# Side-chain swaps in a minibinder against HisF

A methionine, flanked by leucines on one face of a helix, marked the binding site on the target, the bacterial imidazole glycerol phosphate synthase subunit HisF. Beside it ran a strand whose backbone was open to pairing. All structures and outcomes here were predicted by a model, and none was tested in an experiment.

Target sequence: MVVAIDAKKNPGNNSWQVYTHGGRKPIDLDAIDWAKKVEQLGAGEILLTSMDSDGTKDGYDISLNAKVSEAINIPVIASGGAGKLEHMAEVLKKGKADAVLAASIFHFGEYTVSDVKNYLGSAGLPVRPA

Starting binder sequence: HNYIDVWSEPDEDDPNIWLVNVMMLEEGVPGGLFLIMKVKAERADLMVRELREAVKSVRNHAQFKEVVKSIWGRIR

Structure prediction before any mutation:
Amino acid sequence: MVVAIDAKKNPGNNSWQVYTHGGRKPIDLDAIDWAKKVEQLGAGEILLTSMDSDGTKDGYDISLNAKVSEAINIPVIASGGAGKLEHMAEVLKKGKADAVLAASIFHFGEYTVSDVKNYLGSAGLPVRPA
Amino acid sequence: HNYIDVWSEPDEDDPNIWLVNVMMLEEGVPGGLFLIMKVKAERADLMVRELREAVKSVRNHAQFKEVVKSIWGRIR
């Protein structure tokens, strides 16, 4: 079972508040504590979305993903903030995510499959030739 | 029309980890869906084979996400 956690950084400290209802309703829960609790309740994976990074295309929240991944033993899927392939590599390495999801970072229709794979290779992610 | 590819590669920093990549490009839809998963080296080939078979029936991003979630928990 994949449990989604939407998290927004609290002002003035290095902690995050949980949101529900697609990020519309704040809950008085720390995001790291909630990740530990859902693991105890039997969650198989966490889909972790940074509300601060989502939609920015400036990269994932490295600190959030690292702290959640360090706190639990079930996999963390990083989400929110991708603008390029380097962001995905960064959250896998520095953010310690177990997986990373990105949408809409390639422009289809302007590139062949080979062009996209060459782009992936140039970002330091080896790919199969088209 | 869509294009789906699945492949694996060794992790740059940890020889016991491979990265399994899944890419979906959909004709007429700007951008694509890309997923990278850390998988134990001894399980990477199985993950790629299972994903390649499972994605043959996928027609959209929602079905893609469901297939990946189903397989990842079994094999990772």

The 76-residue binder laid its third strand along the target, with F34, I36 and K38 forming backbone hydrogen bonds to target A102, V100 and D98. Its first two strands reached the target helix bearing V113, V116 and L120, while its second helix faced target V2, P75 and I77. Each step below was compared with the baseline, the best design up to that point, and every swap was made in the binder.

Step 1. Computed against the starting baseline, L25K+F34E was negative for binding. Binder F34 had nestled among target L85, M88, F106 and L120, whereas glutamate kept only M88 and the backbone bond to A102. Lysine at 25 lost the leucine's contact with target F108. Placing charges against a nonpolar surface was the likely cost, though the two swaps could not be judged separately. Both were dropped.

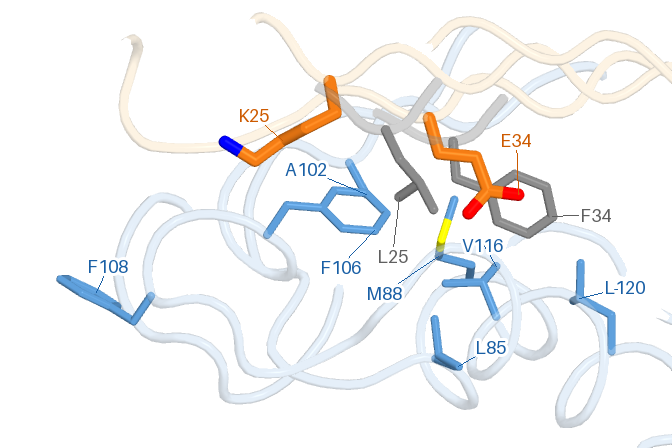
L25K+F34E near target L85, M88, F106, F108 and L120, with old side chains in gray, new ones in orange and target residues in blue. These views use one predicted model apiece and draw its polar contacts as dashes; the description keeps to bonds found in a majority of the models.

Step 2. As a variant of the baseline, K69M was predicted to be a far stronger binder. The lysine had touched target V2, and methionine kept that contact while also reaching L47 and I77. Methionine is long and flexible like lysine but has no charged tip, which probably let it settle into this nonpolar patch. K69M entered the baseline.

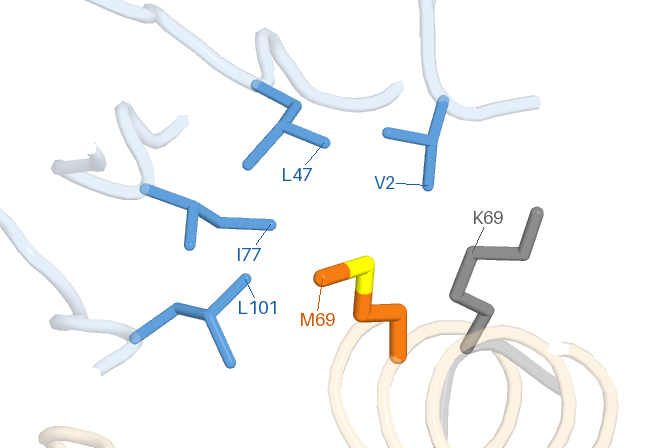
K69M with target V2, L47, I77 and L101.

Step 3. For K38E, the model expected binding to fall sharply. Binder K38 had donated hydrogen bonds to the backbone of target L92 and A97 and lain against L92 and D98. Glutamate preserved the strand pairing, but it could not donate those side-chain bonds and brought a negative charge close to D98. Together these changes plausibly explained the loss, and lysine stayed.

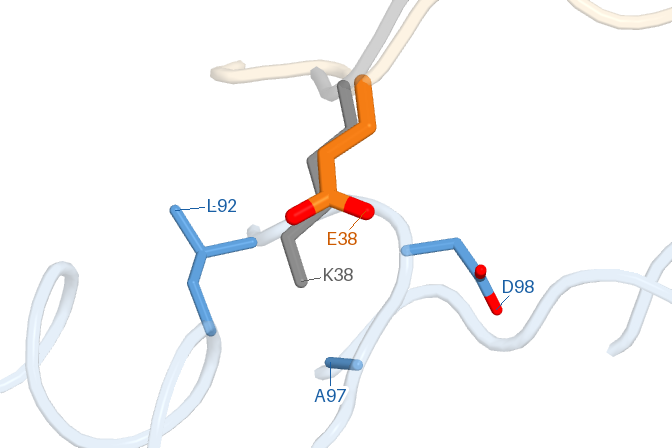
K38E with target L92, A97 and D98.

Step 4. Put simply, E12K+L35A made the modelled binder stick less tightly. Reversing the charge at binder position 12 removed a salt bridge to target K93. Alanine at 35 only grazed target L101, on which the leucine had rested. Either loss could have mattered, and neither swap was kept.

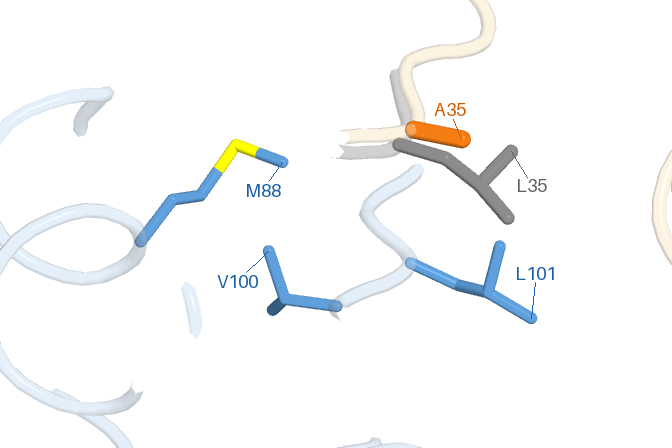
L35A with target M88, V100 and L101.

Step 5. The swap modelled here was W7Y, and it appeared to leave binding largely unaffected. Tryptophan had leaned on target K117 and L120, while tyrosine met P126 and V127 instead. One aromatic contact seemed to substitute for another, and the baseline kept W7.

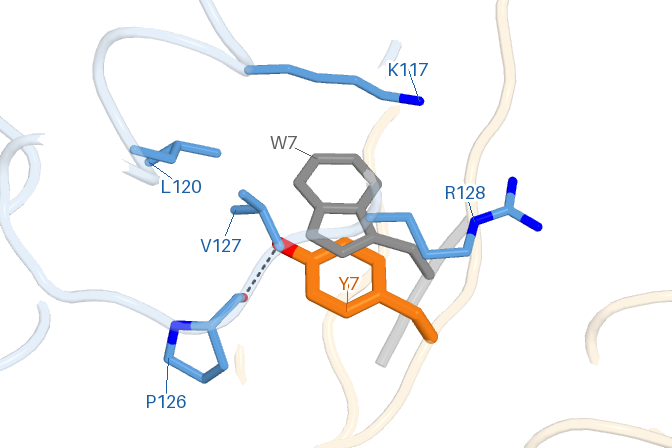
W7Y with target K117, L120, P126 and V127.

Step 6. Computed against the baseline, E27D was about flat for binding. The shorter acid lost the contact that binder E27 had made from its loop to target F108. That suggested the contact was worth little, as might be expected of an acid beside a phenyl ring. The swap was not retained.

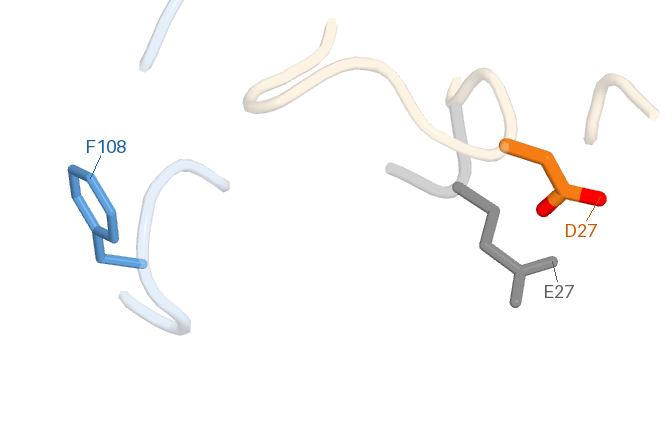
E27D with target F108.

Step 7. The P30S variant was predicted to bind about as effectively as the baseline. Proline and serine both merely brushed target H107, so this binder loop position had little contact to lose and gained none. Proline remained.

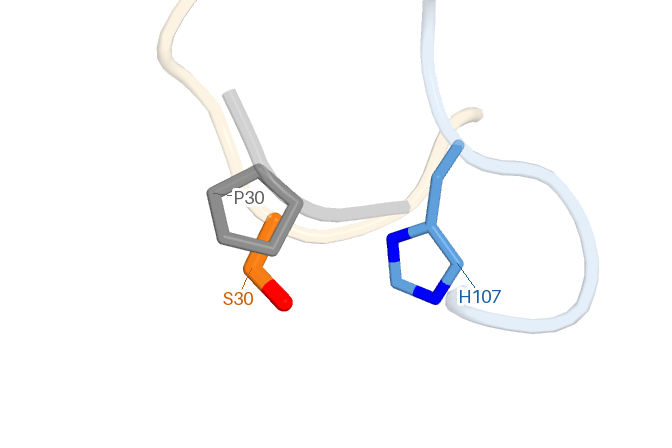
P30S with target H107.

Step 8. For L25Y+E26S, the model expected binding to hold. In the baseline, binder L25 lay against target F106 and E26 skimmed F108, but neither replacement made a lasting contact. These positions seemed to contribute little, although small shifts elsewhere, including binder W7 and F34 reaching target V116, may have compensated. The baseline was unchanged.

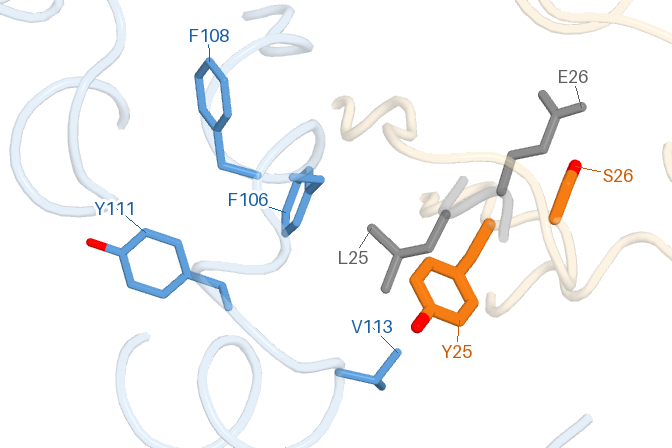
L25Y+E26S with target F106, F108, Y111 and V113.

Step 9. In short, F34M+R76F loosened the binder's predicted grip. Methionine at 34 kept target M88 and the backbone bond to A102 and added V116, but gave up L85 and L120. Phenylalanine at 76 still met target P75 and also lay against D98, an acid that might have preferred arginine as a neighbor. The pairing left the cause unresolved, and both swaps were set aside.

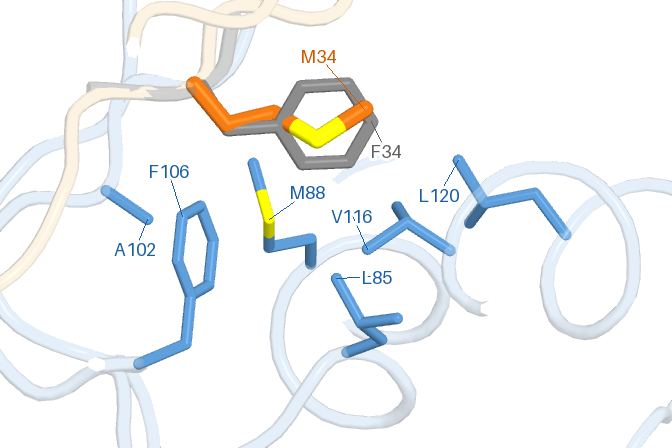
F34M with target L85, M88, A102, V116 and L120.

Step 10. When E27P was modelled, binding appeared essentially unaffected. Proline lost the contact with target F108, as aspartate had, and binder G32 lost a backbone hydrogen bond to target F106. The loop apparently tolerated both the missing charge and a more constrained backbone. E27 stayed.

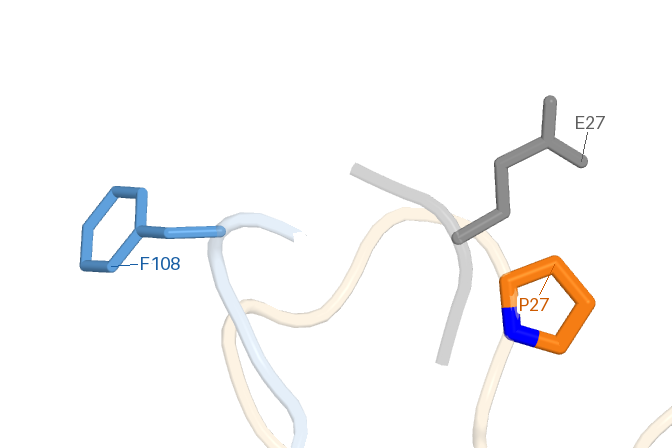
E27P with target F108.

Step 11. Computed against the baseline, E9Q+R76V was strongly negative for binding. Binder E9 had scarcely reached target L125, while glutamine formed a hydrogen bond to the backbone of L120 and touched V127. The short valine at 76 nearly lost the contact with target P75. Removing arginine was a possible cause, since step 9 had also removed it, but neither step isolated that change. The contacts did not explain the size of the drop, and the pair was discarded.

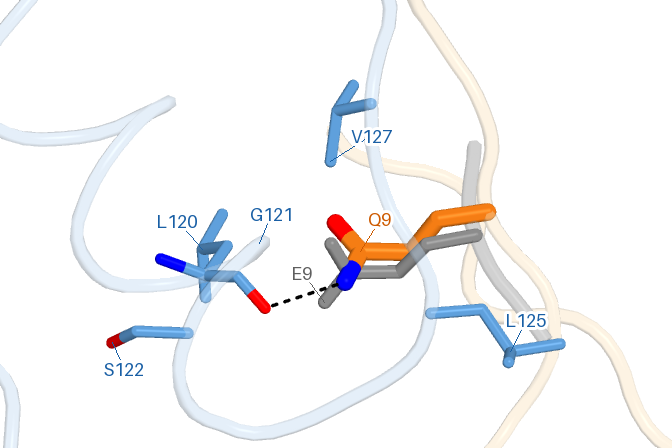
E9Q with target L120, L125 and V127.

Step 12. As a variant of the baseline, F34Y was predicted to be a roughly equal binder. Tyrosine preserved the contacts with target L85 and M88 and the backbone bond to A102, exchanging L120 for L125. The patch seemed to accommodate an added hydroxyl without rewarding it, so the swap was not carried forward.

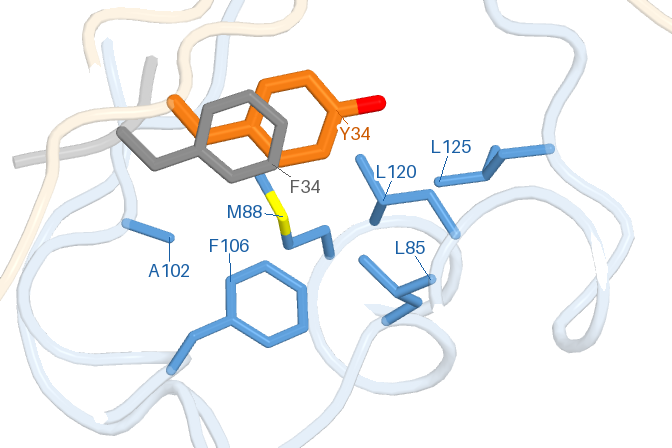
F34Y with target L85, M88, A102, L120 and L125.

Step 13. For L35W, the model expected binding to fall. Tryptophan kept the leucine's contact with target L101 and added I77, so the contacts alone did not account for the result. The bulky ring may have fitted awkwardly beside the paired strands, a reminder that touching more of a target need not help. Leucine stayed.

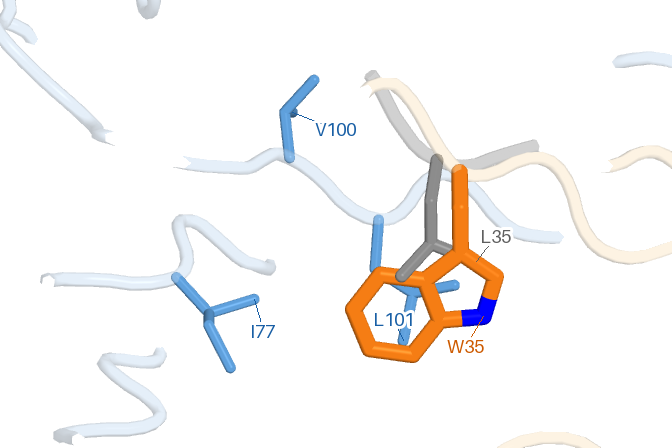
L35W with target I77, V100 and L101.

Step 14. Put simply, L33M+F34M made the modelled binder stick more tightly. Binder L33 had rested on target A103, and methionine lay on L101 instead. At 34, methionine held target M88 and the backbone bond to A102 but lost L85 and L120. Binder R76 also gained a salt bridge to target E45, though it had done so in the unfavorable step 13 too. Because F34M had now appeared in both a losing and a winning pair, its partner swap probably mattered, but neither methionine was tried alone. Both entered the baseline.

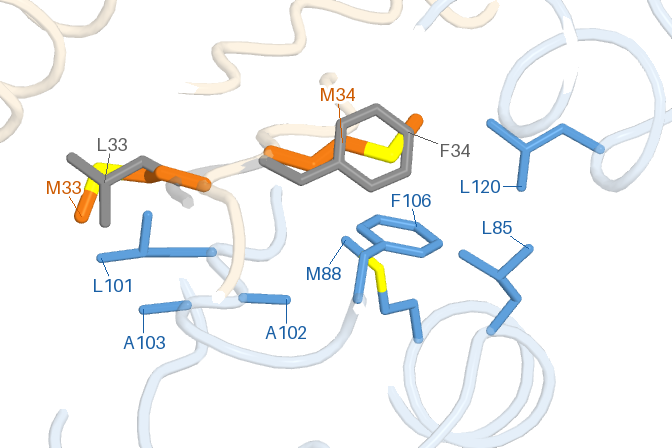
L33M+F34M with target L85, M88, L101, A102, A103 and L120.

Step 15. The swap modelled in this case was P30Y, and it appeared to leave binding much as it was. Proline had made only glancing contact with target S104 in this baseline, whereas tyrosine lay against F108. The new aromatic contact may have been too peripheral to count, and it was not kept.

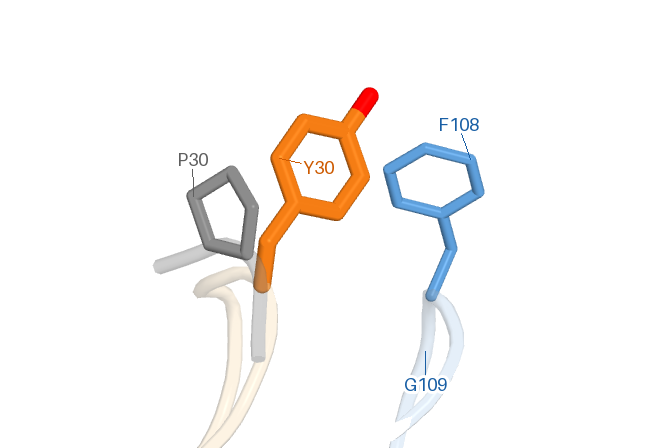
P30Y with target F108 and G109.

Step 16. Computed against the baseline, E27Y+W72I was negative for binding. The broad ring of binder W72 had covered target P75, I77, D98 and A99, while isoleucine only grazed E45. Tyrosine at 27 lost touch with target F108. Since other swaps at 27 had shed that contact harmlessly, the missing tryptophan was the likelier cause, although it was not isolated. Both swaps were dropped.

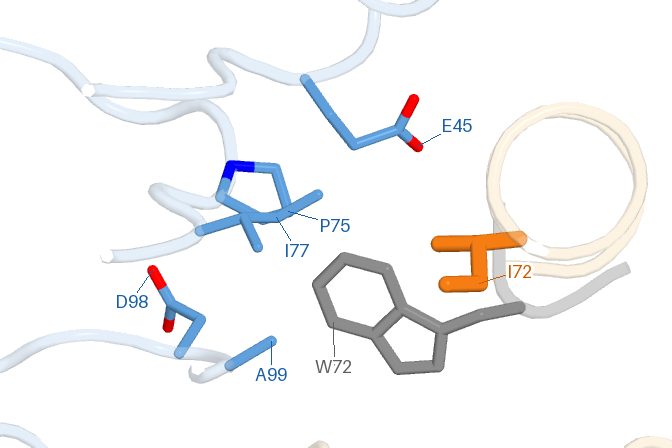
W72I with target E45, P75, I77, D98 and A99.

Step 17. The D5E+G73A variant was predicted to bind about as well as the baseline. Glutamate at 5 preserved the contact with target V113 and the salt bridge to K117, and it also lay along that lysine. Alanine at 73, like glycine, hardly reached target E45. Little had changed chemically, and the baseline stood.

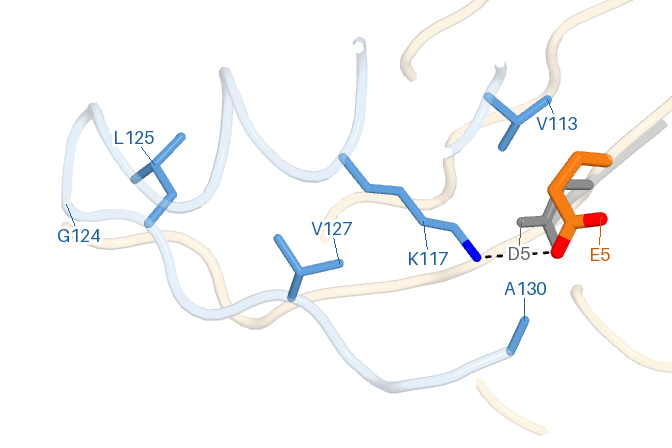
D5E with target V113, K117, L125 and V127.

Step 18. For D5E alone, the model expected binding to hold. This time glutamate lost the salt bridge and the contact with target V113, only skimming K117, V127 and R128. Similar outcomes with and without the bridge suggested that it contributed little, as is common for charge pairs exposed to water. D5 remained.

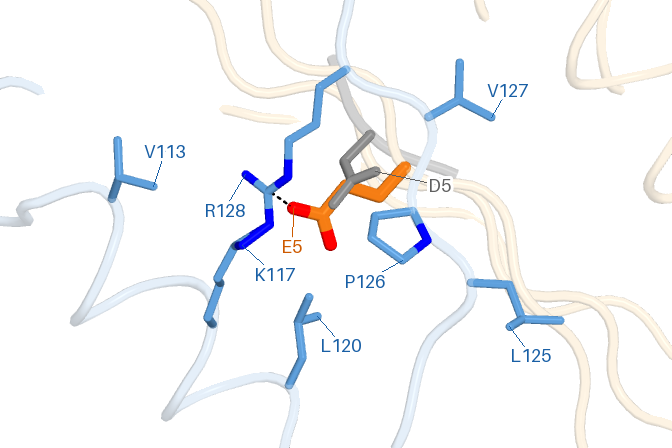
D5E with target V113, K117, V127 and R128.

Step 19. In short, M23F tightened the binder's predicted grip. Methionine on the binder's second strand had touched target V116, and phenylalanine kept that contact while adding F106. The rigid ring probably filled the nonpolar space between them more fully. Nearby, binder M33 reached target A103, binder M34 reached target L85, and binder G32 shifted its backbone bond from target S104 to I105. M23F entered the baseline.

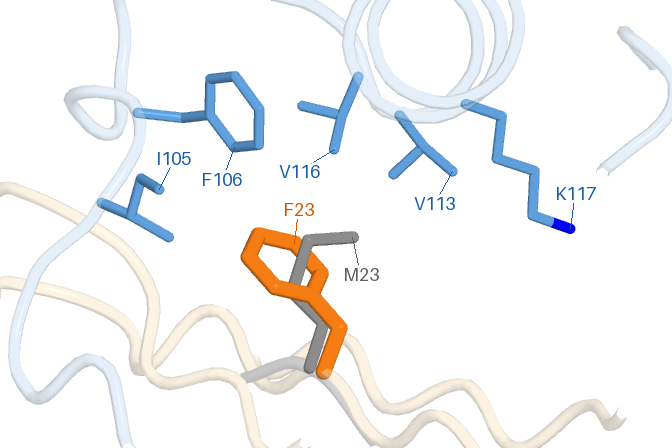
M23F with target I105, F106, V113 and V116.

The best design overall combined M23F+L33M+F34M+K69M. It ranked far above the start in predicted binding, and its interface was modelled with confidence.

Final binder sequence: HNYIDVWSEPDEDDPNIWLVNVFMLEEGVPGGMMLIMKVKAERADLMVRELREAVKSVRNHAQFKEVVMSIWGRIR

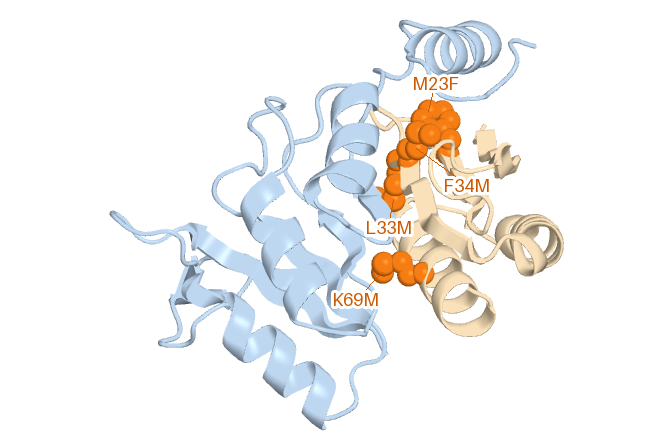
The final complex, with the target in pale blue, the binder in pale orange and the side chains that differ from the start as orange spheres.

The predictions favored a binder that paired its third strand with target D98, V100 and A102 and surrounded that pairing with well-fitted nonpolar side chains. The clearest preferences were methionine at binder position 69, facing target I77, and phenylalanine at 23, between target F106 and V116. Position 34 suited an uncharged, largely nonpolar residue against target L85 and M88, whether phenylalanine, tyrosine or methionine accompanied by M33. Leucine was the best residue tried at 35, while binder I36 lay against target M88, L92 and V100 and was never varied. The key polar choice was lysine at 38, which bonded to the target backbone beside D98.

The predictions argued against an acid at binder position 38 or tryptophan at 35. Less certainly, because the evidence came from paired swaps, they favored keeping W72 and R76 near target P75, preserving the salt bridge from binder E12 to target K93, and avoiding alanine at 35 or charges at 25 and 34. The swaps tried at binder positions 5, 7 and 30, and the single swaps at 27, made little predicted difference.